A lysine on one of the target's helices is the landmark of this site: in the starting model, the binder lays hydrophobic side chains against it and hydrogen bonds to it through the backbone of a loop. The target is the bacterial HTH-type transcriptional regulator SinR, and the binder is a nanobody (VHH) of 121 residues.

Target sequence: MSNNFYTLLGKKIFCLRKSQKLSREKFAEIAGINDYYLGEIERGEKKASIDILLKISKTLNIKIHELLNLE

Starting nanobody: QVQLVESGGRLVQTGGSLRLSCAASGDVFSIFQTGWFRQAPGKEREFVAAILRKFPLSYYADSVAGRFTISRDNAKNTVALQMNSLKPEDTAIYYCAALGVNDPGMEYDYWGQGTQVTVSS

Computed backbone of the complex, before any changes:
Amino acid sequence: MSNNFYTLLGKKIFCLRKSQKLSREKFAEIAGINDYYLGEIERGEKKASIDILLKISKTLNIKIHELLNLE
Amino acid sequence: QVQLVESGGRLVQTGGSLRLSCAASGDVFSIFQTGWFRQAPGKEREFVAAILRKFPLSYYADSVAGRFTISRDNAKNTVALQMNSLKPEDTAIYYCAALGVNDPGMEYDYWGQGTQVTVSS
């Protein structure tokens, strides 16, 4: 994947979360992921595993292929 | 580099409507999202709304949700802010800003000059 894939993915996750009016803390609680780690993901600082991305997509109520479509 | 030019700000009455426009030029394909911000006299600049360039996703500050609508026309490289049910507290200079695809975080790097919106009571 390109160097900016995780940067774009993180920005998209941030924007999708904001569109649902959820704080990072509340979203992380619902998704069952660490709040600090979610912050790193949104800033593009971590390469989230497929398990984490599935939790995020489920919380966002979108399919994972929709989440990962950054083109 | 990206250049942004706002237009459409003017004086309107409370309860009125106004449509702002932001025209982008330069490296427009590098834009990840375009946002509107506003700054009232003596206050900090605050987020109003944003729209992503490539995805059908927009989001709003709570203070304007349901009253303002952000939209885009990628063929014309413009982003618009439709402002309805205007209140005196919406009076501010409105800025268009762009965040690039390669920029880390969510800090906007490109800013327009601003357009004044004044809502009379």

Residues are numbered sequentially along each chain, with no antibody numbering scheme, which makes that lysine K11. The nanobody's three binding loops share the surface around it. CDR1 meets target L8, K11 and C15; CDR2 covers C15, L16, K18, S19 and the end of the chain; CDR3 meets L8, K11 and F14.

All structures and binding outcomes here are computed predictions, not measurements. Each candidate is made from the current lead, the best design so far, and compared with it.

## Candidate 1: Y59F and V101F

Suppose the budget covers only variants that improve binding. Does Y59F with V101F qualify?

Prediction: It doesn't; computed binding goes down.

In the current lead, binder Y59 in CDR2 rests against target C15, K18 and S19, while binder V101 in CDR3 touches target L8. One change removes a hydroxyl, and the other replaces a small branched side chain with a large ring. The variant has no reliable modelled position on the target, and either change could be responsible. Neither is kept.

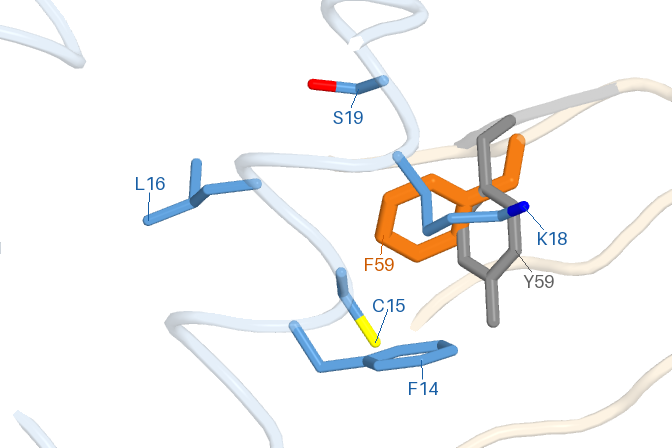
Y59F, laid onto the earlier design's pose, with the old side chain in gray, the new one in orange and target F14, C15, L16, K18 and S19 in blue. Dashes in these pictures mark polar contacts in a single prediction; only those that persist from model to model count as bonds in the text.

## Candidate 2: L99M

Which label fits L99M: beneficial, detrimental or neutral?

Prediction: Detrimental to modelled binding.

Binder L99 in CDR3 only grazes target K11. Methionine is longer and more flexible, and could in principle reach the lysine's hydrocarbon stem. Here, however, no dependable complex emerges, so the contacts cannot explain the loss. The starting design remains the current lead.

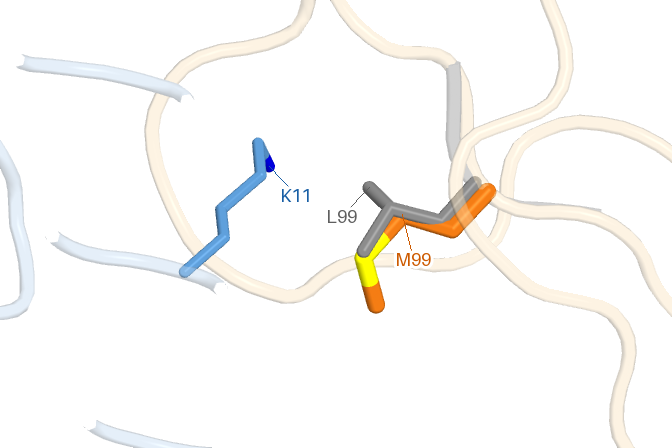
L99M beside target K11.

## Candidate 3: M106H

Is M106H bad news for binding?

Prediction: Yes, binding is expected to suffer.

Binder M106 in CDR3 lies against target K11 and F14. Histidine replaces a pliable, greasy chain with a rigid, more polar ring. That ring may fit poorly in the loop as it stands, though its placement is too uncertain to tell. The change is dropped.

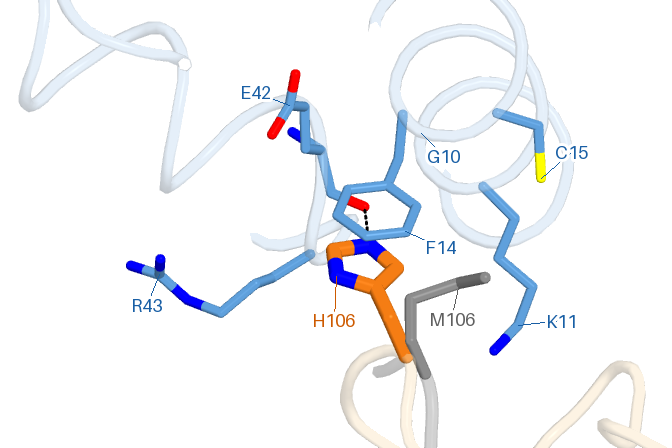
M106H among target residues including K11, F14, E42 and R43.

## Candidate 4: F55V

Would the F55V variant bind the target less well than the current lead?

Prediction: Yes, it is expected to bind less well.

Binder F55 in CDR2 leans on target L70, near the end of the chain. Valine is also hydrophobic but much shorter, so it plausibly cannot span the gap. There is no trustworthy structure of the variant to confirm this, and F55 stays.

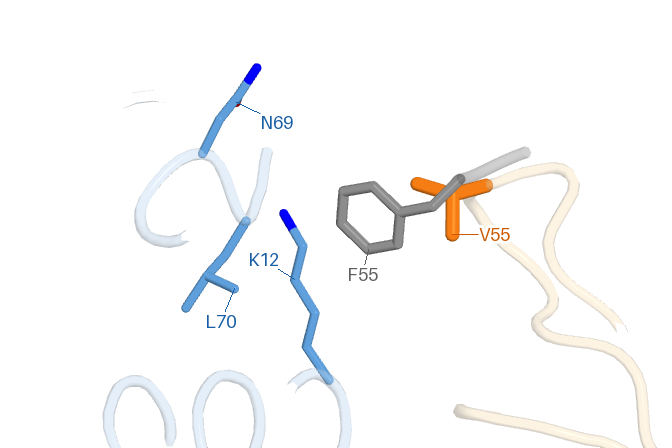
F55V near target K12, N69 and L70.

## Candidate 5: V101T

If V101T were adopted, would it be worth keeping for binding?

Prediction: Not especially; computed binding barely changes.

Threonine has nearly the shape of valine, with a hydroxyl in place of a methyl group. Both residues sit against target L8, which suggests that this CDR3 position accepts some polarity when the shape is preserved. The current lead keeps V101.

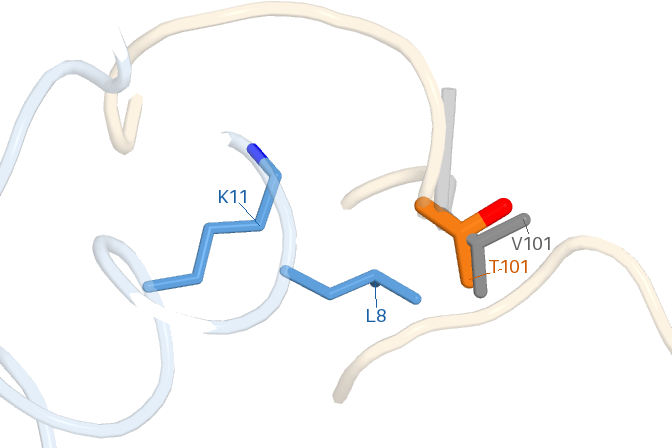
V101T with target L8 and K11.

## Candidate 6: L57W

How would you tag the L57W variant: better, worse or tie?

Prediction: Worse in modelled binding.

Binder L57 in CDR2 nestles against target C15 and L16, a hydrophobic patch well matched to leucine. With tryptophan, the model cannot settle on a bound arrangement. The broad double ring is probably too bulky for this spot on the helix, and L57 is retained.

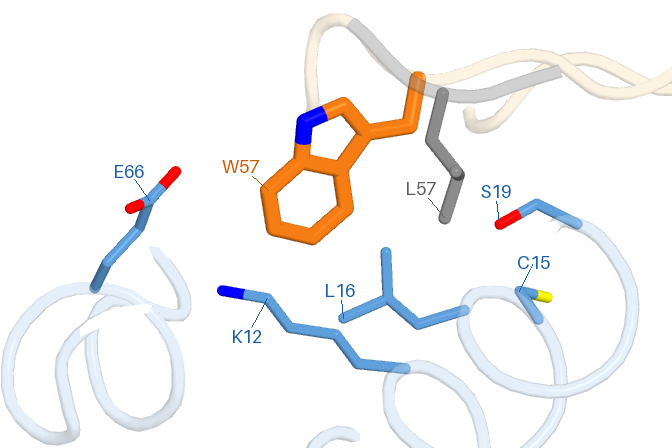
L57W near target K12, C15, L16, S19 and E66.

## Candidate 7: Y59F

If only improvements in binding earn a place, does Y59F alone qualify?

Prediction: It doesn't; predicted binding falls.

Phenylalanine keeps the ring that binder Y59 lays across target C15, K18 and S19, yet the variant cannot be placed with confidence. The hydroxyl therefore seems to matter, although the starting contacts show no hydrogen bond that would explain why. Y59F could account for the loss in candidate 1, leaving the effect of V101F unknown. Y59 stays.

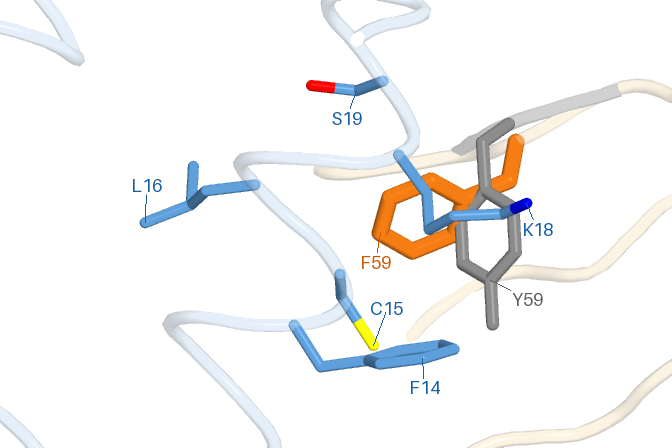
Y59F laid onto the earlier design's pose, beside target residues including C15, K18 and S19.

## Candidate 8: D103S

Is D103S best labelled beneficial, detrimental or neutral?

Prediction: Beneficial to computed binding.

Binder D103 in CDR3 hydrogen bonds to target K11 through its backbone, and S103 does the same. The contacts thus leave the gain unexplained. A smaller, uncharged side chain may suit the loop's conformation in this particular design. D103S is carried forward into the current lead.

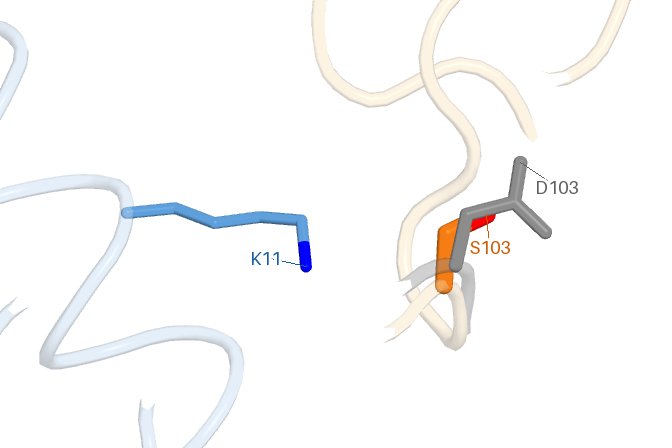
D103S next to target K11.

## Candidate 9: L99M and M106H

Is making L99M and M106H together bad news for binding?

Prediction: No, good news: predicted binding rises.

Binder M99 now lies against target K11, which leucine only brushed. Binder H106 gives up methionine's contact with K11, keeps target F14, and reaches target E42 and R43, with a hydrogen bond to the backbone of E42. Histidine suits that role, offering both a flat face and polar nitrogens.

Each change loses on its own in the starting design, so they may be complementary, with M99 covering the lysine as H106 turns elsewhere. But S103 is also present now, and its influence cannot be separated from the pairing. Both changes join the current lead.

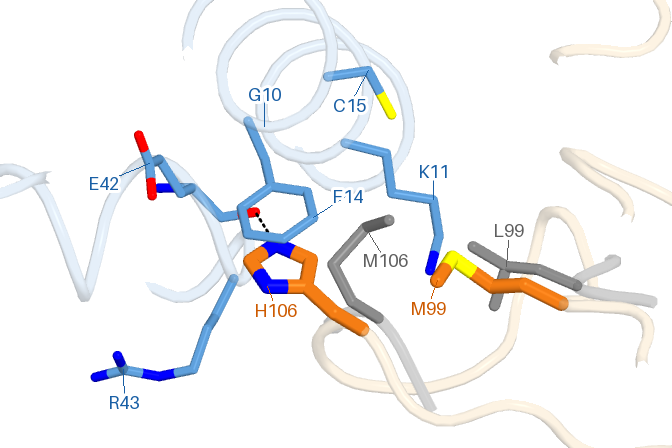
L99M and M106H with target residues including K11, F14, E42 and R43.

## Candidate 10: F32L and L52E

Would a variant with F32L and L52E bind less well than the current lead?

Prediction: Yes, it is expected to bind far less well.

Binder F32 in CDR1 spans target L8, K11 and C15, and binder L52 in CDR2 also presses on C15. The changes shrink the first side chain and put a negative charge on the second, and no credible complex results. Lost packing and the cost of burying a charge are both plausible causes, but this candidate cannot distinguish them. Both changes are discarded.

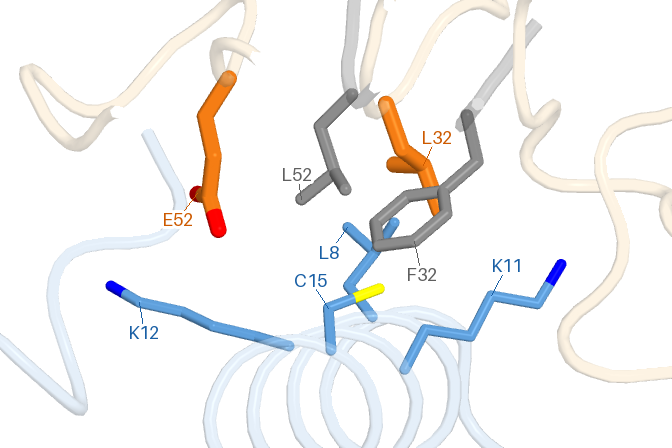
F32L and L52E around target L8, K11, K12 and C15.

## Candidate 11: Q33A

Would Q33A be worth keeping for the sake of binding?

Prediction: Yes, modelled binding improves greatly with it.

Binder Q33 in CDR1 makes only glancing contact with target C15, and alanine has no consistent contact at all. The differences appear elsewhere. Binder F32 trades target C15 for K12, the backbone of binder Y60 gains a hydrogen bond to target K21, and the backbone of binder G100 gains one to target K11. Meanwhile binder H106 loses its hydrogen bond to target E42.

A reasonable inference is that trimming a long polar side chain lets the surrounding loops seat better. Q33A becomes part of the current lead.

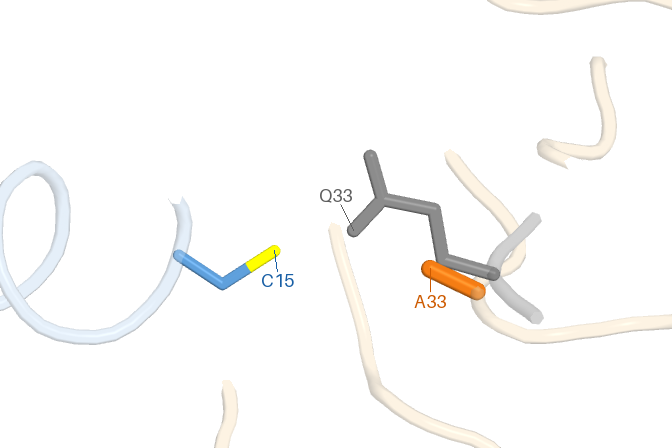
Q33A near target C15.

## Candidate 12: F55L

Better, worse or tie: which tag does F55L get?

Prediction: A tie in computed binding.

In the current lead, binder F55 lies along target N69, L70 and E71. Leucine rests against target K12 instead, apparently exchanging one useful surface for another. Given the loss with valine in an earlier design, this position may need hydrophobic reach more than an aromatic ring. F55 remains.

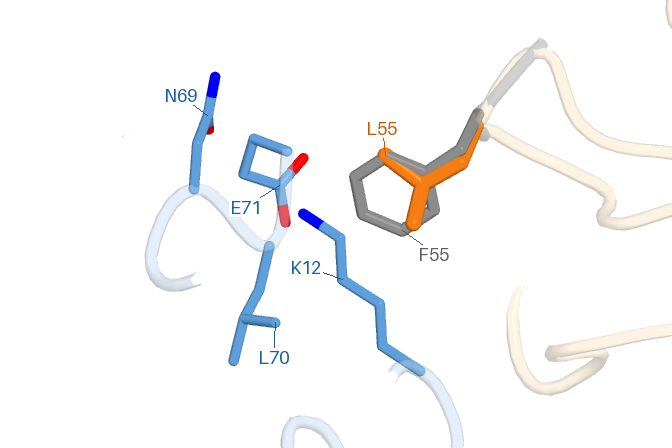
F55L with target K12, N69, L70 and E71.

## Candidate 13: S58L

With room in the budget only for gains in binding, does S58L qualify?

Prediction: It doesn't; expected binding is flat.

Binder S58 in CDR2 just skims target S19, and so does leucine. Although both its neighbours in the chain engage the target, this position seems too peripheral for extra hydrophobic surface to help. The current lead keeps serine.

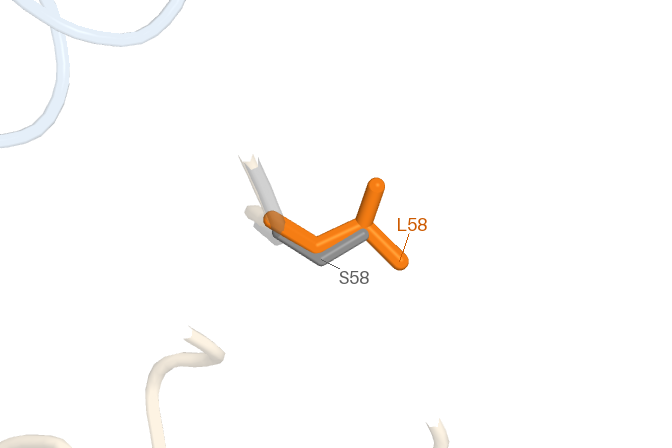
S58L, with no target residue close enough to be drawn.

## Candidate 14: L52K

Would you call L52K beneficial, detrimental or neutral?

Prediction: Strongly detrimental to modelled binding.

Binder L52 provides a nonpolar partner for target C15. With lysine there, no convincing bound structure is found. Its length and charge probably fit badly against the cysteine. Glutamate at this position also accompanies a large loss in candidate 10, consistent with a dislike of either charge, though only lysine is tested alone. L52 is kept.

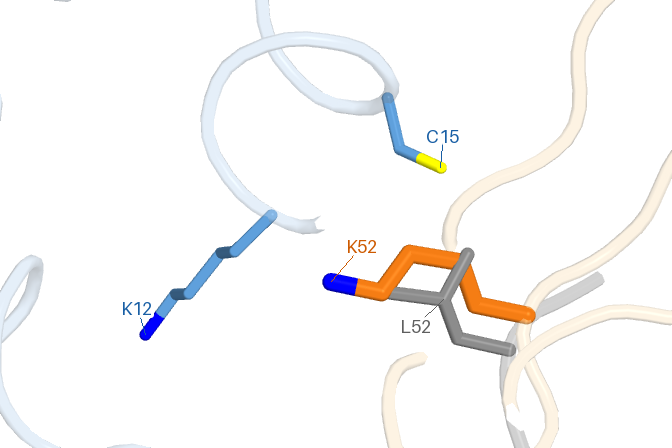
L52K near target K12 and C15.

## Candidate 15: M99L

Is going back to leucine with M99L bad news for binding?

Prediction: Yes, computed binding suffers.

Both side chains contact target K11 in this setting, so the contacts alone do not explain the difference. Methionine may mould itself better to the lysine once binder H106 is present. Together with candidate 2, this suggests that the preference at position 99 depends on the surrounding residues. M99 stays.

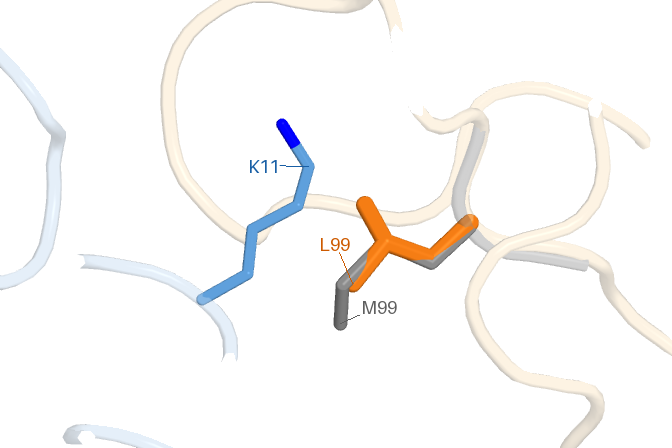
M99L beside target K11.

## Candidate 16: S103D

Would the S103D variant bind the target less well than the current lead?

Prediction: No, it is expected to bind about as well.

Restoring aspartate preserves the backbone hydrogen bond to target K11, and binder M99 picks up a contact with target F14. Serine's earlier advantage is no longer evident, perhaps because the intervening changes have altered how CDR3 sits. With no clear gain, the current lead keeps S103.

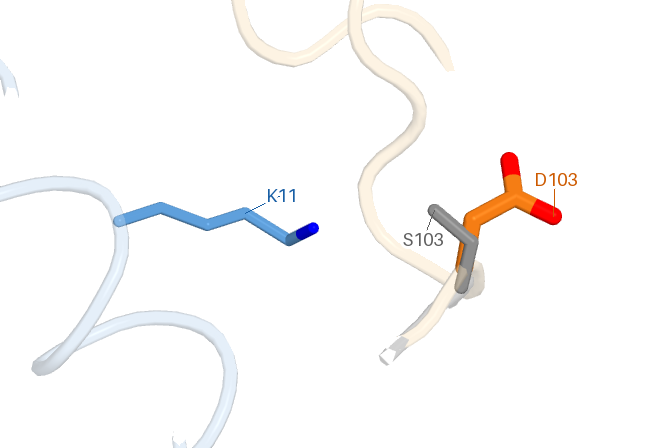
S103D next to target K11.

## The resulting design

The best design overall is candidate 11, which carries Q33A, L99M, D103S and M106H. It is predicted to bind far better than the starting nanobody, and its interface is modelled with confidence.

Final sequence: QVQLVESGGRLVQTGGSLRLSCAASGDVFSIFATGWFRQAPGKEREFVAAILRKFPLSYYADSVAGRFTISRDNAKNTVALQMNSLKPEDTAIYYCAAMGVNSPGHEYDYWGQGTQVTVSS

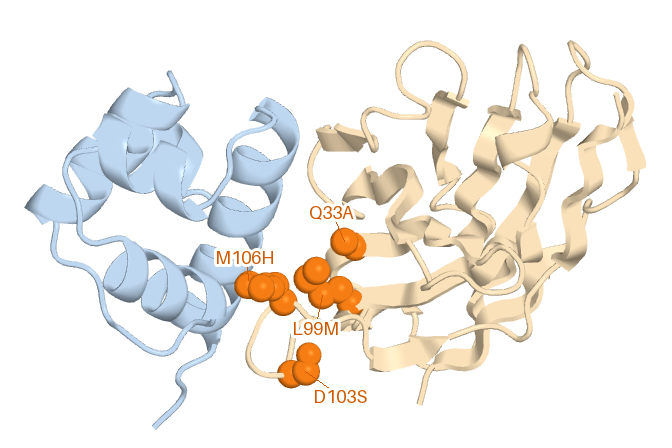
The whole final complex, with the target in pale blue, the binder in pale orange and the side chains that differ from the start as orange spheres.

## What this target wants from a binder

The predictions favor surrounding target K11 with both side chains and backbone. Binder F32 and M99 lie against it, while the backbones of G100, S103 and G105 supply hydrogen bonds. Methionine at binder position 99 is favored in combination with histidine at 106, which reaches target F14, E42 and R43; neither helps alone in the starting design. Position 103 accepts serine or aspartate in the final setting, and a small branched residue at 101 is enough to meet target L8.

Around target C15, the predictions favor leucines at binder positions 52 and 57, tyrosine with its hydroxyl at 59, and a small residue, alanine, at 33. Position 55 appears to need a hydrophobic side chain with the reach of phenylalanine or leucine. Charge has a place toward the edges, where binder K54 and D62 form modelled salt bridges with target E71 and K21 respectively, although neither position is varied.

The predictions argue against charge at binder position 52, tryptophan's bulk at 57, a short side chain at 55 and phenylalanine at 59. They favor keeping the packing around target C15 snug and uncharged, with room for CDR3 to close around target K11.